User: The target is a bacterial heavy-metal-associated domain-containing protein, or possibly one domain of it, and the binder is a nanobody.

Target sequence: MKENNISRYAEKKENALMETVVLKVSGMETEKDPKKVRRAAKQFEGVSKVTVNQETGEVEVGFEPPATLNVIKLAIEEEGFTVSE

Starting nanobody: QVQLQESGGGLVQPGGSLRLSCAASGLISSNNRMSWYRQAPGKERELVATTYAGGGPSQYADSVKGRFTISRDNAKNTVSLQMNSLKPEDTAVYYCNLKDYTGRKIYDYWGQGTQVTVSS

Here is the predicted structure of the unmutated complex.
Amino acid sequence: MKENNISRYAEKKENALMETVVLKVSGMETEKDPKKVRRAAKQFEGVSKVTVNQETGEVEVGFEPPATLNVIKLAIEEEGFTVSE
Amino acid sequence: QVQLQESGGGLVQPGGSLRLSCAASGLISSNNRMSWYRQAPGKERELVATTYAGGGPSQYADSVKGRFTISRDNAKNTVSLQMNSLKPEDTAVYYCNLKDYTGRKIYDYWGQGTQVTVSS
Repeated sequence: MKENNISRYAEKKENALMETVVLKVSGMETEKDPKKVRRAAKQFEGVSKVTVNQETGEVEVGFEPPATLNVIKLAIEEEGFTVSE
Repeated sequence: QVQLQESGGGLVQPGGSLRLSCAASGLISSNNRMSWYRQAPGKERELVATTYAGGGPSQYADSVKGRFTISRDNAKNTVSLQMNSLKPEDTAVYYCNLKDYTGRKIYDYWGQGTQVTVSS
């Protein structure tokens, strides 16, 4: 029966609206800074996953509309961090 | 043209409470945040509390944690600040702030401020 395939297709189609991007963030000097970055990125509706690697400065963000990459970058920068790329 | 309309300031005794309110009017995107700042005479303006459209916990200055509560009505784009256990050092002009992340631009709006005075 193809209903299970349709359900999996709907899940993939829903996730196809989601983008995943890795940002380079510098200035995370204290052990509390990754939480600040995660909080800044997650403030927008549509952000589903934020993973911070403080050692490399890599911040992985999963998001979909209404969130955009630009608003996520700007929010991280407003917390005092530098976002490159 | 976004406009911020503040209310609720006044004179209160130490230990008392006040509730500030700020209503934003105009076209505002889904990606926005609203904050309260304050400025005492001779000091720089400081962030008091922030709340977010998308969720997650609100943020507070250390000096007000446990005493102030920010809340938000997303349908009306209204933010409130419940201020309990007020101290003389809370005396300041309180400003409502809206950052609206529209498309690829950020718009930064400020209210005119409302005076809070905590005095015997």

Where is the site?

Expert: It spans the target's helical residues Arg39, Lys42, Gln43, Asn70, Val71, Leu74, Ala75 and Glu78, and loop residues Phe44, Glu45, Pro66, Ala67 and Thr68. Numbering is sequential along each chain, with no antibody scheme. All structures and binding effects here are computed, not measured. Each step mutates the parent, the best nanobody so far.

User: What does p.Asn31Lys in CDR1 do?

Expert: Predicted binding is weaker. Neither the starting nanobody nor the mutant settles into a reliable pose, so the comparison is uncertain and no contact can explain it. Asn31 stays.

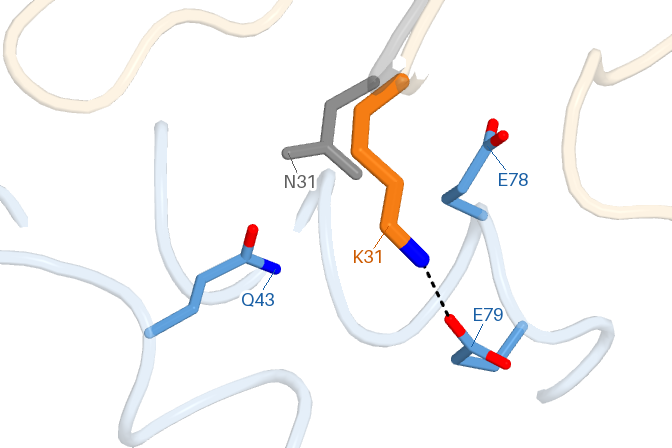
p.Asn31Lys near target Gln43, Glu78 and Glu79, with the old binder laid onto the new pose, the old side chain gray, the new one orange and target residues blue. Only one of the repeated predictions is pictured each time, with dashes for its possible hydrogen bonds; only those that persist from model to model count as bonds in the text.

User: And p.Arg104Tyr in CDR3?

Expert: This mutant is predicted to bind far more tightly and becomes the parent. A credible pose appears where there was none. Yet swapping a flexible cation for an aromatic ring gives only glancing contact with target Asn70 and Leu74, too little to explain the gain.

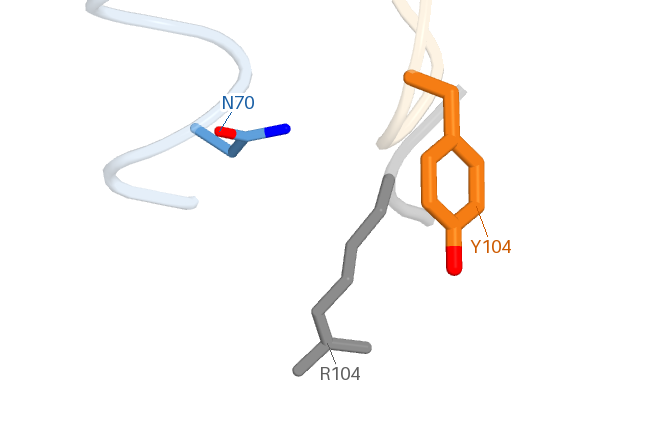
p.Arg104Tyr beside target Asn70.

User: What about p.Ile106Thr, also in CDR3?

Expert: Predicted binding is much weaker, so Ile106 stays. Isoleucine rests against target Leu74 and Glu78, whereas threonine leaves no dependable pose. A smaller, more polar side chain probably covers the leucine poorly.

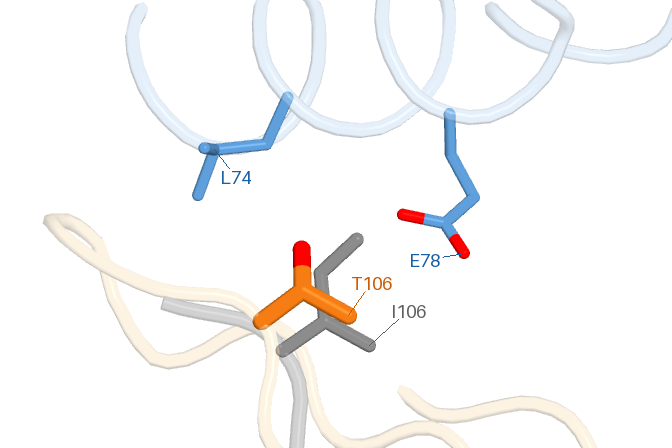
p.Ile106Thr with target Leu74 and Glu78.

User: How does p.Gly103Asp in that loop fare?

Expert: It makes predicted binding stronger and is carried forward. Glycine offers a backbone hydrogen bond to target Asn70. Aspartate instead hydrogen-bonds to target Thr68 and fits against both Thr68 and Asn70. Its short carboxylate, a good acceptor, seems suited to this polar spot.

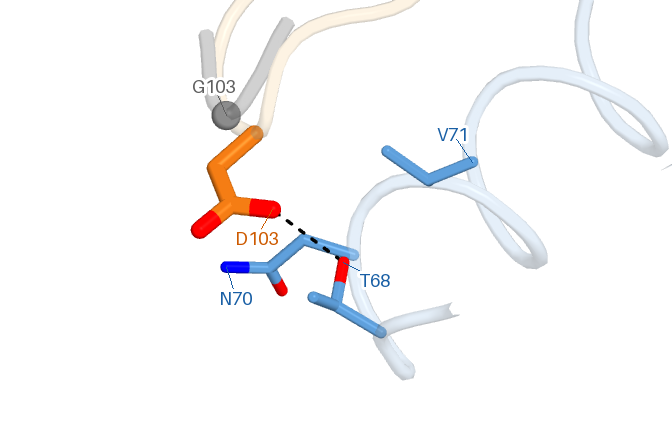
p.Gly103Asp with target Thr68, Asn70 and Val71.

User: What happens with p.Ala53Asn in CDR2?

Expert: Predicted binding is about the same, and the parent keeps Ala53. Alanine grazes target Gln43 and Glu45, while the asparagine variant forms a backbone-to-backbone hydrogen bond with Gln43. That bond needs no particular side chain, which may be why the amide adds nothing evident.

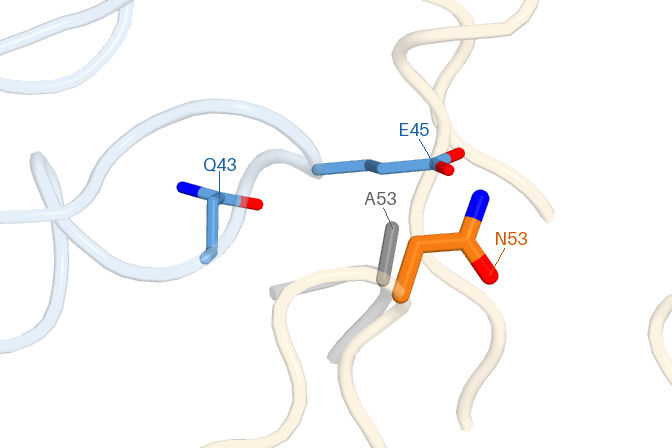
p.Ala53Asn near target Gln43 and Glu45, with the old binder laid onto the new pose.

User: And p.Tyr101Leu in CDR3?

Expert: The nanobody is predicted to bind far more weakly, so Tyr101 stays. Tyrosine lies against target Gln43, Phe44, Val71 and Ala75 and hydrogen-bonds to Glu78. With leucine, the pose becomes unreliable. Hydrophobicity alone is apparently not enough, and this largely nonpolar patch may need a broad, flat ring.

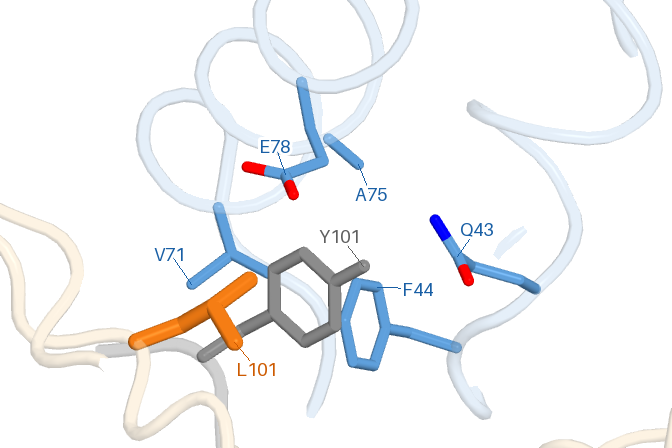
p.Tyr101Leu with target Gln43, Phe44, Val71, Ala75 and Glu78.

User: What about p.Gly56Val in CDR2 together with p.Lys105Ser in CDR3?

Expert: Predicted binding is stronger, and both mutations enter the parent. Gly56 has no consistent contact, but valine nestles against target Arg39, Lys42 and Gln43, whose long side chains offer nonpolar stretches. Position 105 only brushes target Leu74, as either lysine or serine. The new contacts are at 56, but this step cannot divide the credit.

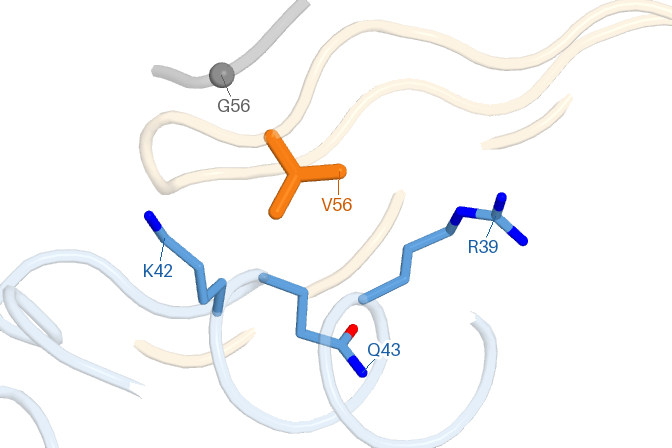
p.Gly56Val with target Arg39, Lys42 and Gln43.

User: What does p.Asn31Asp do in CDR1?

Expert: Predicted binding is far weaker, and Asn31 is retained. In this parent it sits against target Phe44 and Val71 and hydrogen-bonds to the backbone of Pro66. Aspartate gives no trustworthy pose. It is similar in shape but cannot donate a hydrogen bond to that carbonyl, and it brings charge beside nonpolar residues. Lysine's earlier result also fits a preference for a compact, neutral side chain.

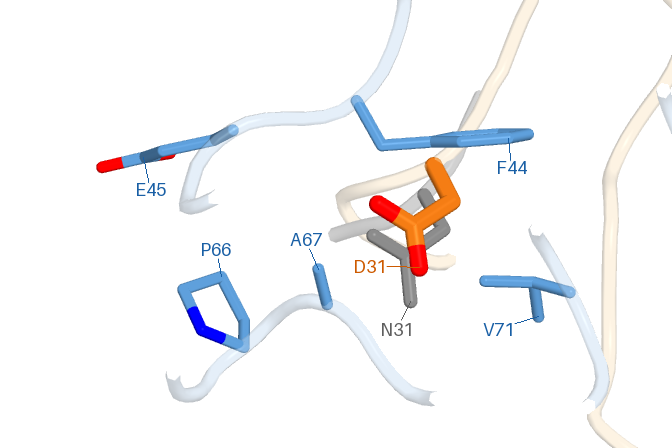
p.Asn31Asp with target Phe44, Glu45, Pro66, Ala67 and Val71.

User: How about p.Gly55Gln in CDR2?

Expert: There is little change in predicted binding, so Gly55 remains. Both residues merely skim target Lys42, suggesting that the added side chain finds nothing to engage.

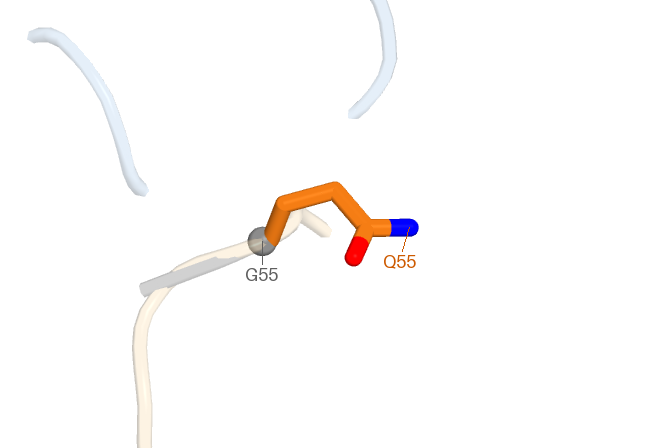
p.Gly55Gln, with no target residue close enough to be drawn.

User: And p.Val56Ala next door?

Expert: This mutant is predicted to bind about as tightly as the parent, which keeps Val56. Alanine gives up valine's contacts with target Arg39 and Gln43 but still touches Lys42. The binder's backbone at both 55 and 56 now hydrogen-bonds to the backbone of Lys42, perhaps making up for the lost bulk.

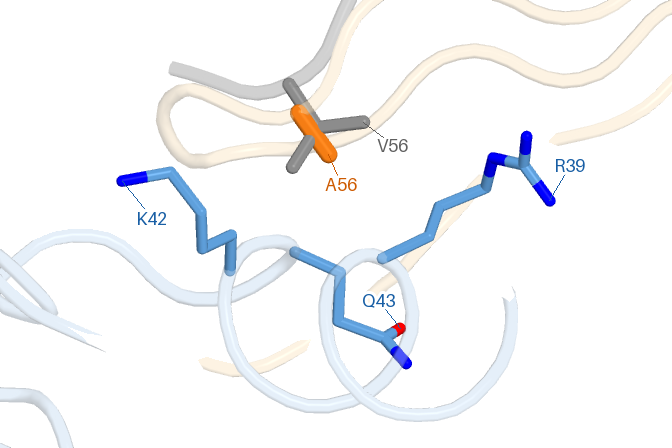
p.Val56Ala with target Arg39, Lys42 and Gln43.

User: What comes of p.Asp103Gly in CDR3?

Expert: Predicted binding becomes much weaker, so Asp103 stays. The hydrogen bond to target Thr68 disappears, and glycine makes only faint contact with Asn70, Val71 and Leu74. Binder Ala53 also loses a backbone hydrogen bond it has in this parent with target Gln43. The reversal supports the value of aspartate here, perhaps in holding the wider pose too.

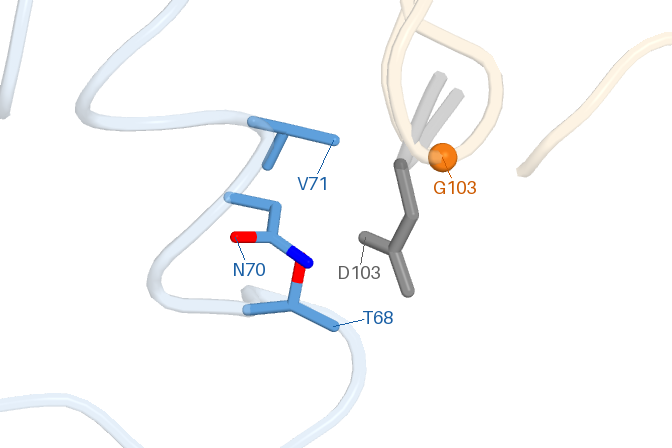
p.Asp103Gly with target Thr68, Asn70 and Val71.

User: What about p.Tyr101His with p.Ser105Trp, both in CDR3?

Expert: Together they are predicted to bind far more weakly, and neither is kept. Histidine preserves the hydrogen bond to target Glu78 and contact with Phe44, Val71 and Ala75, but loses tyrosine's packing against Gln43 and Glu78. Binder Lys99 also comes away from Glu78. Tryptophan, like serine, hardly reaches target Leu74. The smaller, more polar ring at 101 or the bulk at 105 could be responsible.

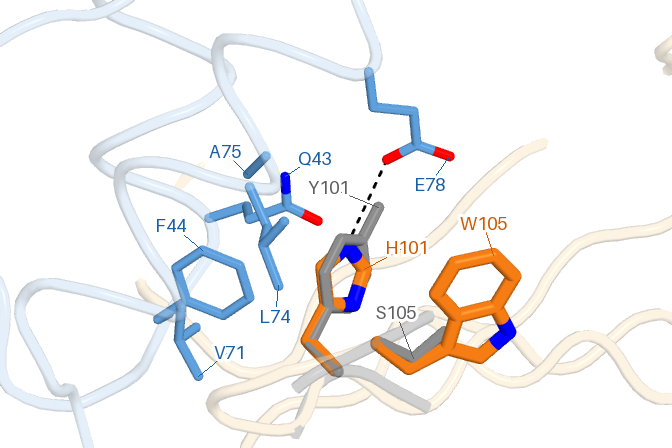
p.Tyr101His and p.Ser105Trp with target Gln43, Phe44, Val71, Leu74, Ala75 and Glu78.

User: And p.Gln59Tyr in CDR2?

Expert: Much weaker binding is predicted, so Gln59 stays. Glutamine lies along target Arg39 and hydrogen-bonds to it, while tyrosine makes no lasting contact. Elsewhere, binder Arg33 loses its salt bridge to target Glu78, Ala53 its backbone bond to Gln43, and Val56 its contact with Arg39. A rigid ring seems unable to replace the flexible amide without unsettling the interface.

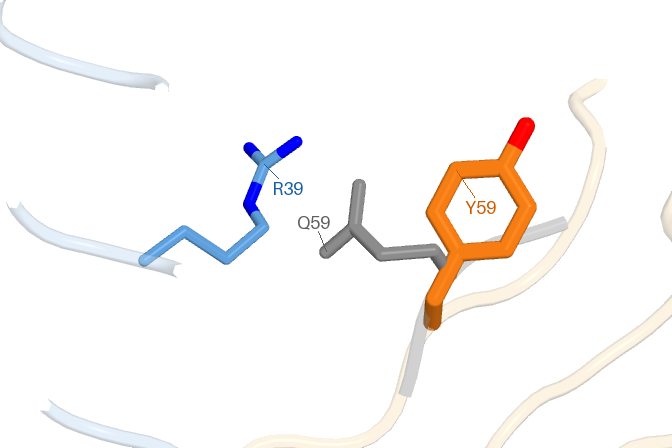
p.Gln59Tyr beside target Arg39.

User: How does p.Asp103Leu in CDR3 compare?

Expert: It is predicted to bind much more weakly than the parent and is dropped. Leucine still leans on target Asn70 but loses both the hydrogen bond and the packing with Thr68. Since it is roughly aspartate's shape, filling the space is probably not enough without the polar group.

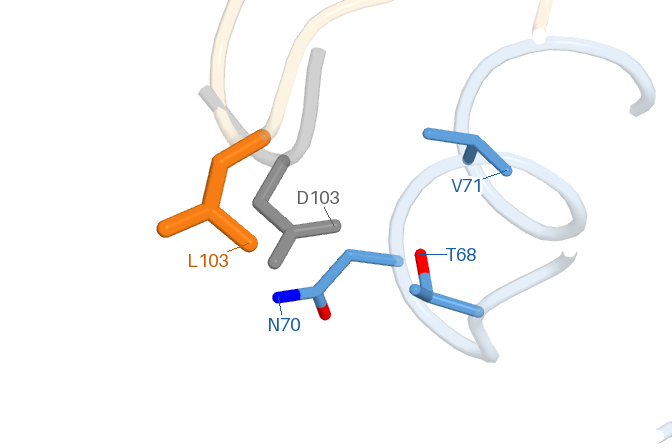
p.Asp103Leu with target Thr68, Asn70 and Val71.

User: What does p.Arg33Gln in CDR1 do?

Expert: Predicted binding is essentially unchanged, and Arg33 remains. Arginine forms salt bridges with target Glu78 and Glu79, whereas glutamine just grazes Gln43. Binder Tyr101 gains contact with target Leu74 but loses its hydrogen bond to Glu78, and Lys99 loses contact with Glu78 too. These polar links may be worth little overall, since water competes for them, or the new packing may compensate.

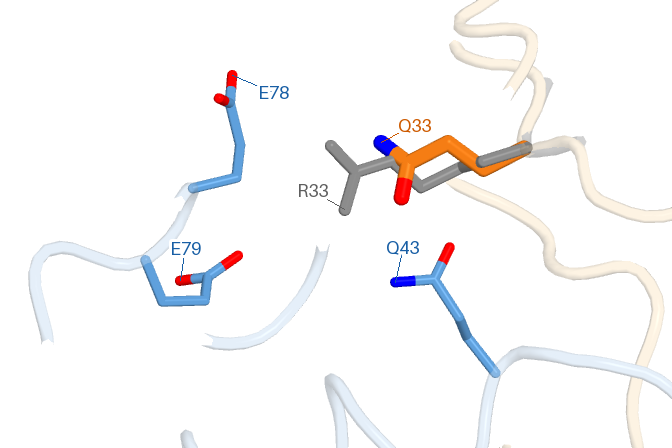
p.Arg33Gln with target Gln43, Glu78 and Glu79.

User: And p.Tyr52Trp in CDR2?

Expert: Predicted binding is far weaker, so Tyr52 stays. Tyrosine rests on target Arg39 and Gln43. Tryptophan keeps Gln43 and even hydrogen-bonds to it, but loses Arg39, while binder Arg33 loses its salt bridge to target Glu79. The larger ring may fit poorly, a cost the new bond does not repay.

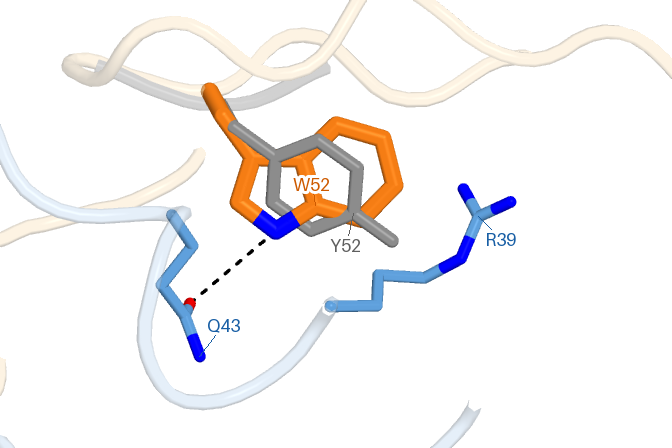
p.Tyr52Trp with target Arg39 and Gln43.

User: What happens with p.Tyr101Phe in CDR3?

Expert: The mutant is predicted to bind more tightly and becomes the parent. Removing the hydroxyl ends the hydrogen bond to target Glu78, and packing against Gln43 and Glu78 goes too. The ring keeps Phe44, Val71 and Ala75 and adds Leu74.

Elsewhere, binder Arg33 gains a hydrogen bond to target Gln43 but loses its salt bridge to Glu79. Binder Lys99 loses a salt bridge to Glu78, and Ala53 its backbone bond to Gln43. Given leucine's result, the likely need is an aromatic ring seated on the nonpolar patch, with the hydroxyl dispensable.

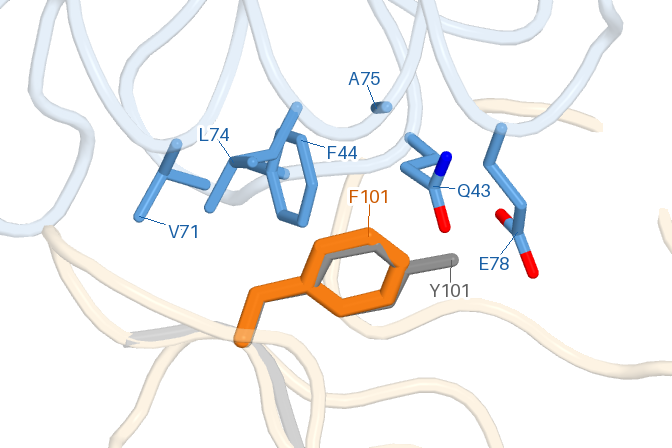
p.Tyr101Phe with target Gln43, Phe44, Val71, Leu74, Ala75 and Glu78.

User: What about p.Ser30Gly in CDR1 with p.Asp103Ser in CDR3?

Expert: The pair makes predicted binding much weaker, and neither is adopted. Ser30 sits against target Pro66, which glycine scarcely reaches. Ser103 loses aspartate's hydrogen bond to target Thr68 and only brushes Asn70 and Leu74. That echoes the other replacements of Asp103, although the change at 30 may contribute.

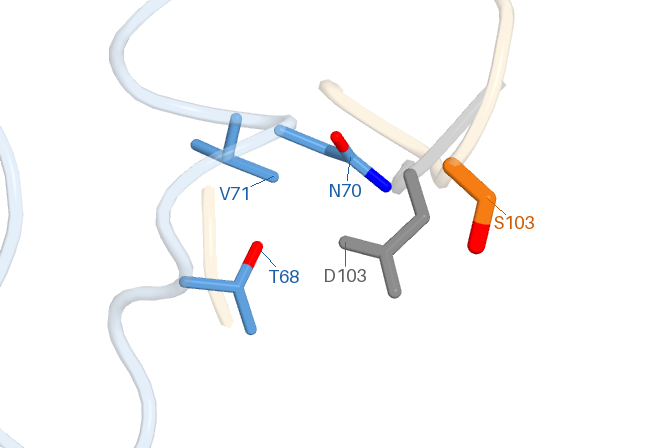
p.Asp103Ser with target Thr68, Asn70 and Val71.

User: Which design is best overall?

Expert: The one carrying p.Gly56Val, p.Tyr101Phe, p.Gly103Asp, p.Arg104Tyr and p.Lys105Ser. It is predicted to bind far more tightly than the starting nanobody, with a confidently modelled interface.

Final sequence: QVQLQESGGGLVQPGGSLRLSCAASGLISSNNRMSWYRQAPGKERELVATTYAGGVPSQYADSVKGRFTISRDNAKNTVSLQMNSLKPEDTAVYYCNLKDFTDYSIYDYWGQGTQVTVSS

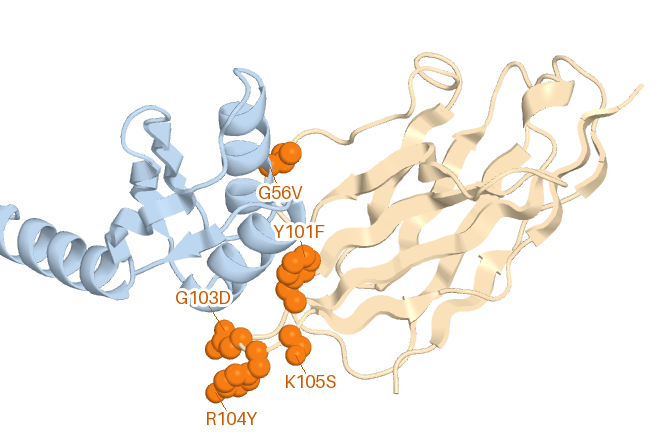
The whole final complex, with the target pale blue, the binder pale orange and side chains that differ from the start as orange spheres.

User: What does this target want from a binder?

Expert: The predictions favor nonpolar cover for the target's Phe44, Val71, Leu74 and Ala75 patch, from an aromatic ring at binder position 101, preferably phenylalanine, with isoleucine at 106 against Leu74 and Glu78. Around it they favor specific polar partners: binder Asp103 for target Thr68, and Asn31 for the Pro66 backbone, with Ser30 alongside. Tyrosine is strongly favored over arginine at 104, though its contacts do not show why.

On the target's Arg39 to Gln43 stretch, they favor binder Tyr52 and Gln59, with valine or alanine at 56, while Gly54 supplies a backbone bond to Gln43. Positions 33, 53 and 55 tolerate the substitutions tried, even at the cost of Arg33's salt bridges.

They argue against lysine or aspartate at 31, tryptophan at 52, tyrosine at 59, leucine at 101, threonine at 106, and giving up the aspartate at 103.